This site on a MarR family transcriptional regulator from Rhizorhapis suberifaciens poses a mixed chemical problem: its helices present hydrophobic side chains among both acidic and basic ones. A binder has to cover the nonpolar surface while accommodating the charges beside it.

Target sequence: MQVMLVVGDFMELPCEEYARHVLEDRTDINAEQLKGDMIKRLASTRRGSEEPTIALAETLILMRRRREEALGRELFADPAWDILLDLYVARSRNRPISISSLCIAASVPATTALRWINSLAERGWLIREADPNDGRRMYVRLTDEASSKMRDFLNSCLTAE

Starting design, a 63-residue minibinder that meets the target with two helices: SKEEIEQRIKETKAKRAGLIKELAKLLKELASGKNRRKIKKEIKDISDRIDMLFVREVVLEAQ

Modelled complex:
Amino acid sequence: MQVMLVVGDFMELPCEEYARHVLEDRTDINAEQLKGDMIKRLASTRRGSEEPTIALAETLILMRRRREEALGRELFADPAWDILLDLYVARSRNRPISISSLCIAASVPATTALRWINSLAERGWLIREADPNDGRRMYVRLTDEASSKMRDFLNSCLTAE
Amino acid sequence: SKEEIEQRIKETKAKRAGLIKELAKLLKELASGKNRRKIKKEIKDISDRIDMLFVREVVLEAQ
Repeated sequence: MQVMLVVGDFMELPCEEYARHVLEDRTDINAEQLKGDMIKRLASTRRGSEEPTIALAETLILMRRRREEALGRELFADPAWDILLDLYVARSRNRPISISSLCIAASVPATTALRWINSLAERGWLIREADPNDGRRMYVRLTDEASSKMRDFLNSCLTAE
Repeated sequence: SKEEIEQRIKETKAKRAGLIKELAKLLKELASGKNRRKIKKEIKDISDRIDMLFVREVVLEAQ
């Protein structure tokens, strides 16, 4: 069940009490379950089975989706960040990402997502390519430079400084 | 040391809990209708910080 919290739809009940209840029921409890899963994944990356920056990127994506489910999409939209996270994971796992899938990952209306995809392409963050196995399909990937920048940032988050 | 790591975990958890309380206050302020654009930006910034503190907790606890 998705809980949507949109601008202007907030109830006229005591807002602090309502907001605290929503946060306790939807984000904090689920955060403990996610934490346990992520600790296991990070421990396994020390054995070389998975790169730690990929596990981190997927954790961030999951946290953003859970927050959207609890509090709605509009208040927390960051389409460029969501696009870059999704592409980072896909590149590392050699998975093609279609334009339509990427628009879903951006978590905003498709026309807005397409504008961000075009802007990121113009700025050198991503490249659009025809699917060699289906010329009617376009897919998207990070440039080498963007992937390196994403990896460097995510590595900095993995240090406990 | 293990004691230092445990202290860092405790501090990080407290900081994240404080930001969650601040987020709840910002959601209340948004309902008032004033400064909506600024408040929306603050909500996003705090949410990103909450996410990064959660990551820090995971990293510390995985050690």

All structures and effects on binding are computed predictions, not measurements. Each round is compared with the parent, the best design so far.

## Round 1: A31Y/A62D

Binder A31 rests on target F10, while binder A62 touches target I39 and L42 and hydrogen-bonds through its backbone to R46. A31Y/A62D makes predicted binding stronger and is kept. Y31 reaches target M11 as well as F10, and D62 forms a salt bridge with R46. Either could explain the gain.

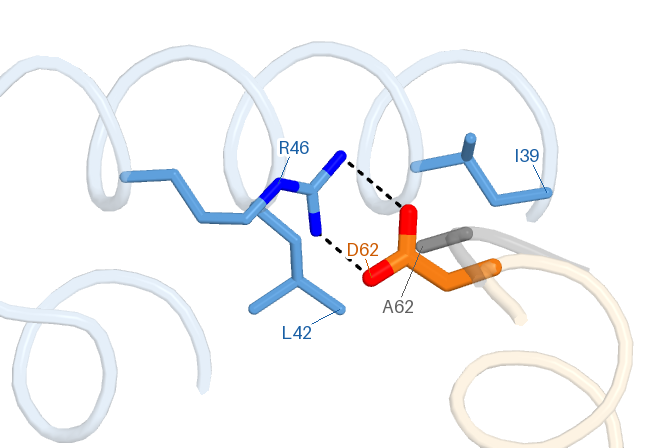
A62D beside target I39, L42 and R46, with the old side chain gray, the new one orange and target residues blue. These views use one predicted model apiece and draw its polar contacts as dashes; the text goes by what most predictions agree on, which may be fewer bonds.

## Round 2: K44E

Binder K44, on helix 2, forms a salt bridge with target D78. The charge reversal K44E weakens predicted binding and is dropped. The variant cannot be placed reliably, but repulsion from D78 is a plausible cause.

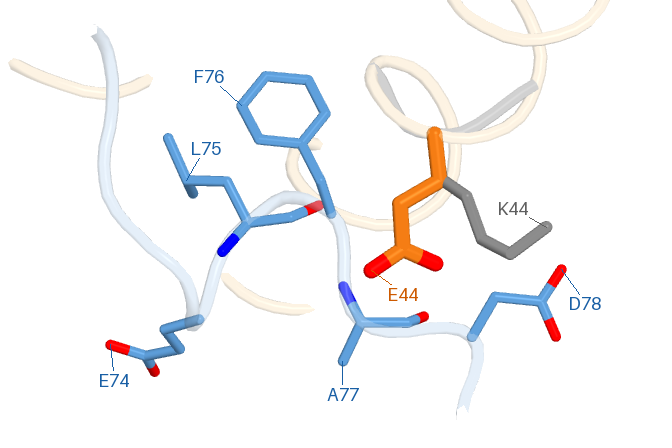
K44E laid onto the parent's pose, near target E74, F76 and D78.

## Round 3: R56K

Binder R56 only grazes target E161. R56K is a predicted gain for binding and is carried forward. The lysine has no lasting target contact, so the contacts do not explain the improvement.

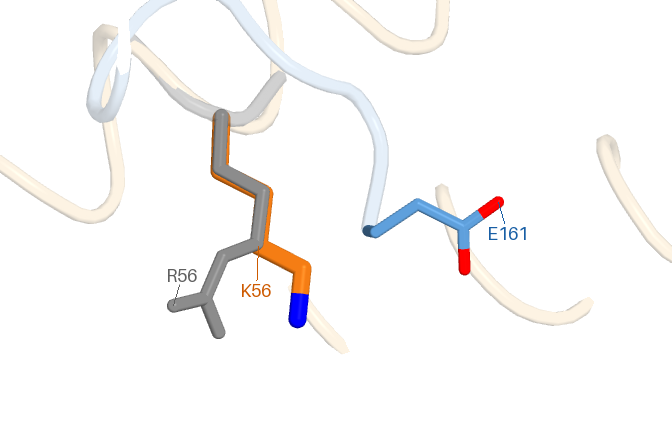
R56K near target E161.

## Round 4: M52I/D62M

Binder M52 lies against target L60, and binder D62 touches target L42 and pairs with R46. After M52I/D62M, the binder is expected to hold the target far more loosely than the parent, which stays. No reliable pose emerges. Losing the charge pair or adding a β-branched side chain within the helix could be responsible.

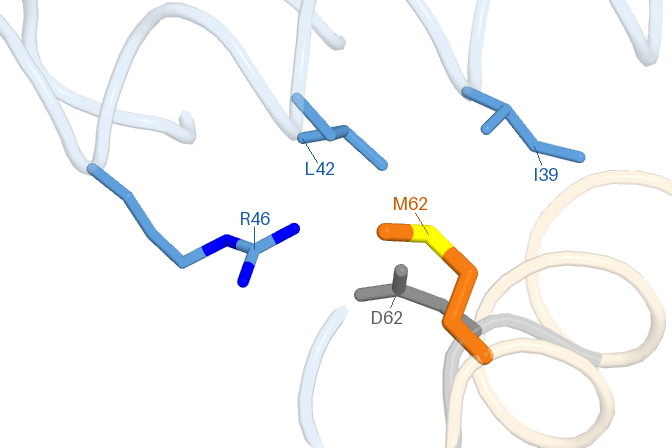
D62M with target I39, L42 and R46.

## Round 5: K28Q

Binder K28, on helix 1, leans on target E16. K28Q makes no appreciable difference to predicted binding and is not kept. The glutamine touches target C15 and E16 and hydrogen-bonds to the E16 backbone, apparently an even exchange.

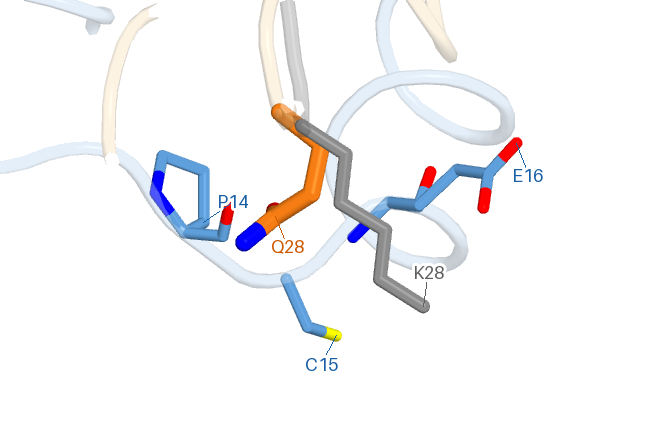
K28Q beside target P14, C15 and E16.

## Round 6: K40R

Binder K40 sits against L75 in a target loop. The conservative change K40R leaves predicted binding about as it is, and the parent stands. Arginine only brushes target E74 and L75, suggesting that close packing here matters little.

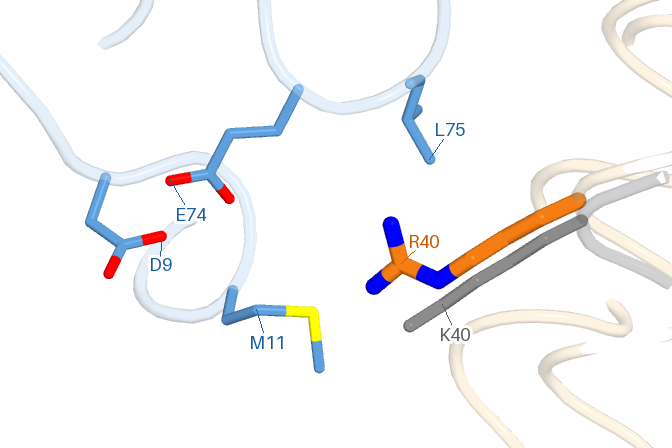
K40R with target D9, M11, E74 and L75.

## Round 7: V55M/V58R

Binder V55 contacts target L56 and C157, and binder V58 contacts target K35 and M38. V55M/V58R is a large predicted loss and is discarded. The model finds no dependable pose. Longer side chains may crowd this surface, and arginine may repel K35, but the effects cannot be separated.

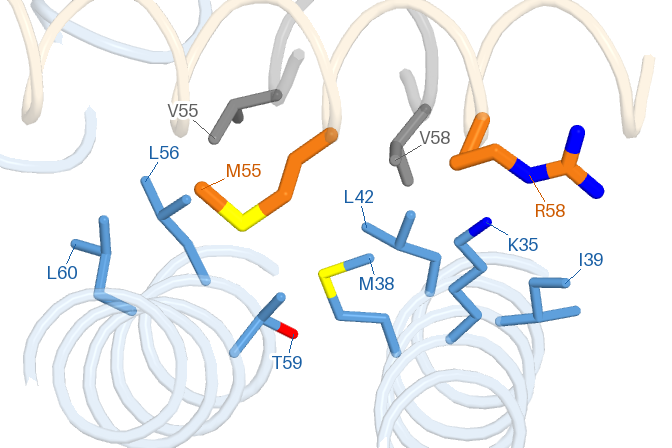
V55M/V58R among target K35, M38, L56 and L60.

## Round 8: A24V/Q63N

Binder A24 touches target R20, while the binder's terminal Q63 skims target A160. After A24V/Q63N, the modelled grip is far looser than the parent's, so neither change is kept. V24 meets target L23, and N63 has no steady partner. Valine may be too bulky here, though its effect is not isolated.

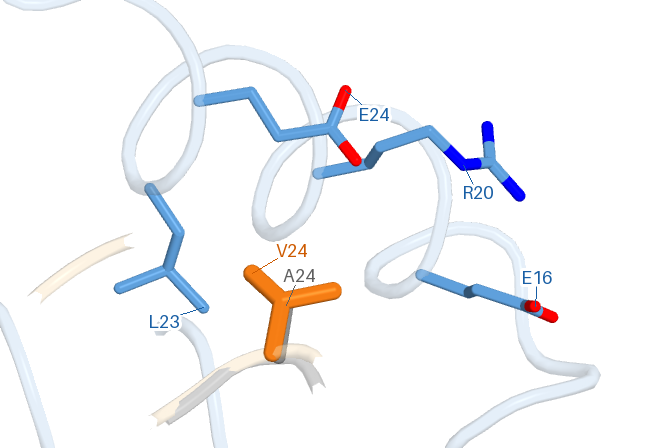
A24V near target E16, R20, L23 and E24.

## Round 9: F54W

Binder F54 sits among target A31, L34, K35 and M63. F54W makes predicted binding stronger and joins the parent. Tryptophan contacts target L34, K35, M63 and now T59, so its larger ring probably fills the space between these helices better.

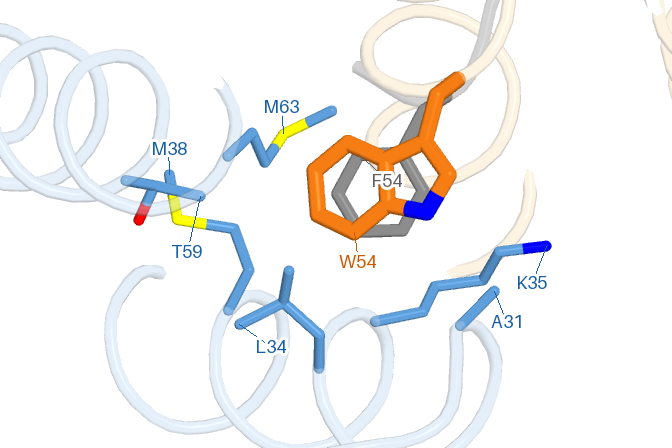
F54W among target A31, L34, K35, M38, T59 and M63.

## Round 10: S47A/D48Q

Binder S47 contacts target R67 and F76, and binder D48 lies near the like-charged target D78. S47A/D48Q strengthens predicted binding, and both changes are kept. A47 makes only slight contact, while Q48 rests on target W81 and hydrogen-bonds to it. Elsewhere, binder R16 gains a salt bridge to target D28 as binder K44 loses its bridge to D78. Relief of acid–acid repulsion is a likely contributor, although neither change is tested alone.

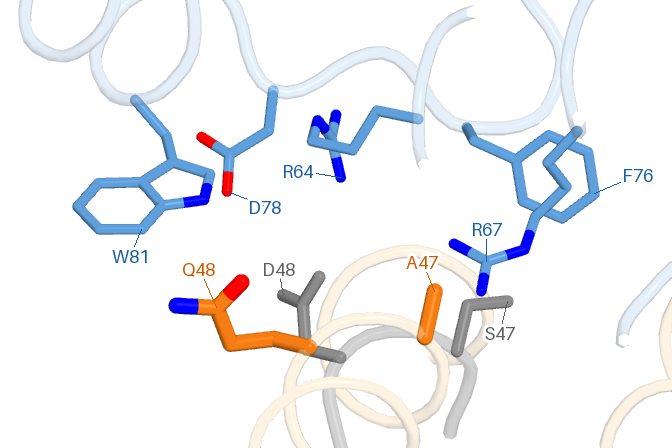
S47A/D48Q with target R67, F76, D78 and W81.

## Round 11: T12V/K28Q

Binder T12 has no stable target contact, while binder K28 now touches target M11 and forms a salt bridge with E16. T12V/K28Q is neutral for predicted binding and is not adopted. V12 also lacks a partner. Q28 hydrogen-bonds to target R20 and the E16 backbone, perhaps offsetting the lost bridge.

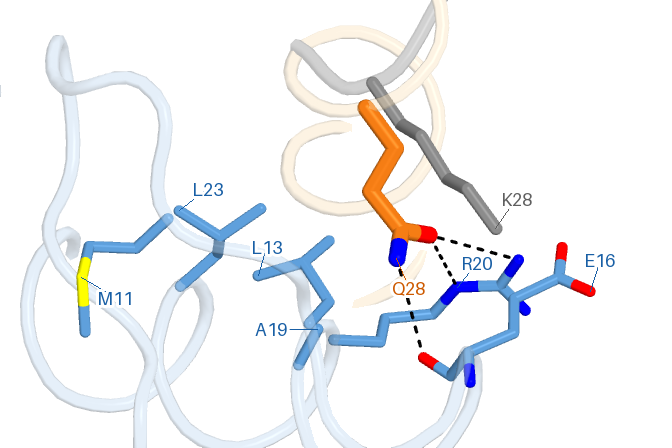
K28Q near target M11, E16, R20 and L23.

## Round 12: Q48M/M52R

Binder Q48 hydrogen-bonds to target W81, and binder M52 nestles among target L60, F153 and C157. After Q48M/M52R, the binder is predicted to hold on more loosely, and the parent remains. M48 touches W81 without the hydrogen bond, and R52 loses L60. A charge in this nonpolar patch is a plausible cost, though M48 may share the blame.

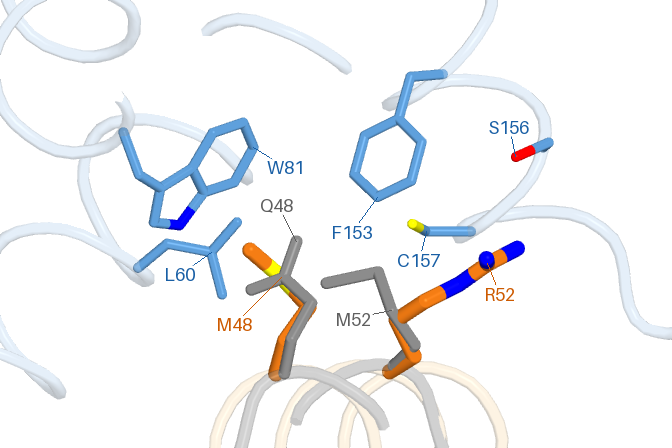
Q48M/M52R with target L60, W81, F153 and C157.

## Round 13: E61F

Binder E61 forms a salt bridge with target K35. E61F makes predicted binding weaker and is dropped. The ring settles on target I39, but that packing apparently cannot replace the charge pair.

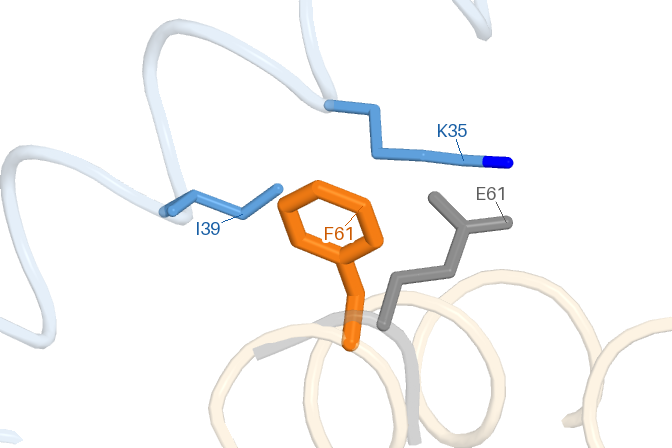
E61F beside target K35 and I39.

## Round 14: K28Q

Binder K28, touching target M11 and paired with E16, now changes alone. K28Q leaves computed binding essentially unchanged, so lysine stays. Glutamine again hydrogen-bonds to target R20 and the E16 backbone, suggesting that either polar arrangement serves.

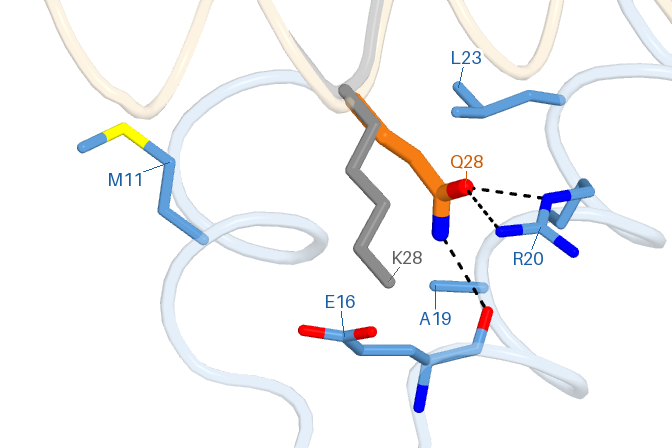
K28Q with target M11, E16, A19, R20 and L23.

## Round 15: D51E

Binder D51 lies against target M63 and forms a salt bridge with R67. D51E is a large loss for predicted binding and is rejected. Glutamate instead pairs with target R64 and touches L60, while binder Q48 loses its hydrogen bond to target W81. Since the charge is unchanged, the added length probably spoils the fit.

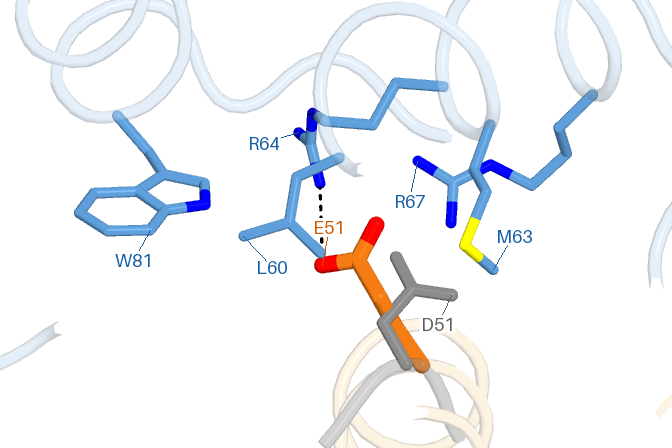
D51E among target L60, M63, R64, R67 and W81.

## Round 16: A24N/D62A

Binder A24 lightly touches target R20, L23 and E24, while binder D62 contacts target I39 and L42 and pairs with R46. After A24N/D62A, the predicted hold is far looser, and the parent stands. N24 meets target E24, and A62 loses the salt bridge and most of its packing. The missing acid, added bulk at binder position 24, or both may be responsible.

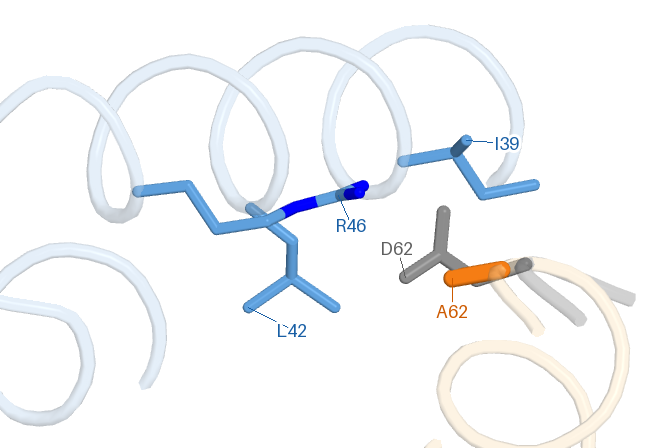
D62A near target I39, L42 and R46.

## Round 17: Q48H

Binder Q48 rests on target W81 and hydrogen-bonds to it. Q48H makes predicted binding about the same and is not kept. Histidine retains the packing without the hydrogen bond, which suggests that this bond is dispensable.

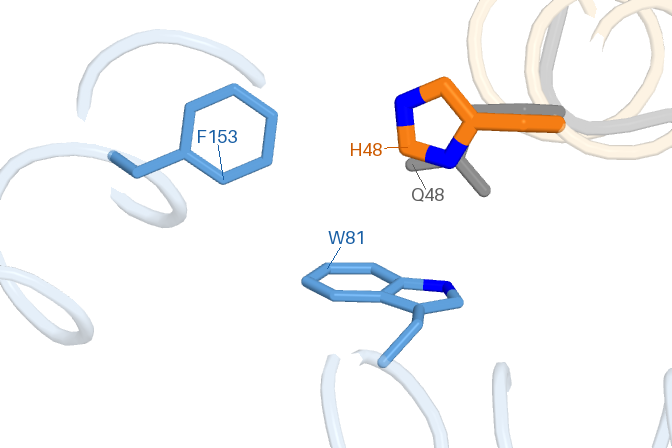
Q48H beside target W81 and F153.

## Round 18: R8Y/E57L

Binder R8 hydrogen-bonds to the backbone of target A160, and binder E57 pairs with target K35 near the acidic E32. R8Y/E57L greatly weakens predicted binding and is discarded. Y8 lies against A160, L57 has no steady contact, and the binder shifts, breaking the bridge from its R16 to target D28. Either lost polar link may have helped set the pose.

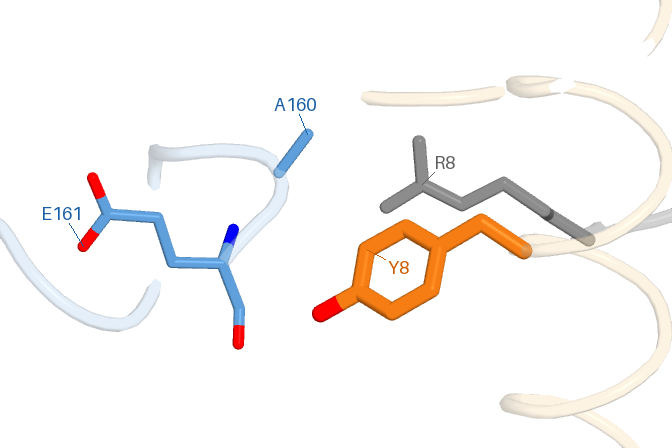
R8Y with target A160 and E161.

## What the target favors

The best design, from round 10, carries A31Y/S47A/D48Q/F54W/R56K/A62D. Its interface is confidently modelled, and its predicted binding is far better than the starting design's.

Final sequence: SKEEIEQRIKETKAKRAGLIKELAKLLKELYSGKNRRKIKKEIKDIAQRIDMLWVKEVVLEDQ

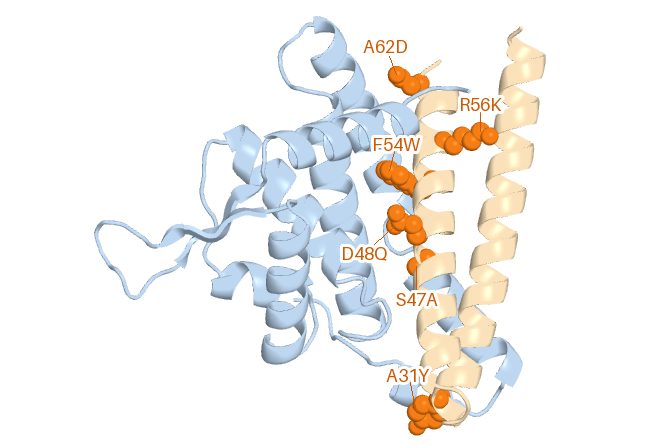
The final complex, with the target pale blue, the binder pale orange and side chains that differ from the start as orange spheres.

The predictions favor a nonpolar face on binder helix 2: tryptophan at 54, flanked by M52, V55 and V58. Replacements at those flanking positions fare worse, though each is tested only in a pair.

Around this face, they favor binder acids matched to target bases: D51 with R67, E61 with K35 and, on the evidence of paired changes, E57 with K35 and D62 with R46. Binder position 48 suits glutamine or histidine against target W81. On binder helix 1, tyrosine at 31 and a small residue at 24 appear preferable, again from paired changes, while 28 accepts lysine or glutamine.

The predictions argue against lengthening binder D51, placing acids near target D78, crowding or charging the nonpolar face, and trading the salt bridges to target K35 and R46 for hydrophobic contact.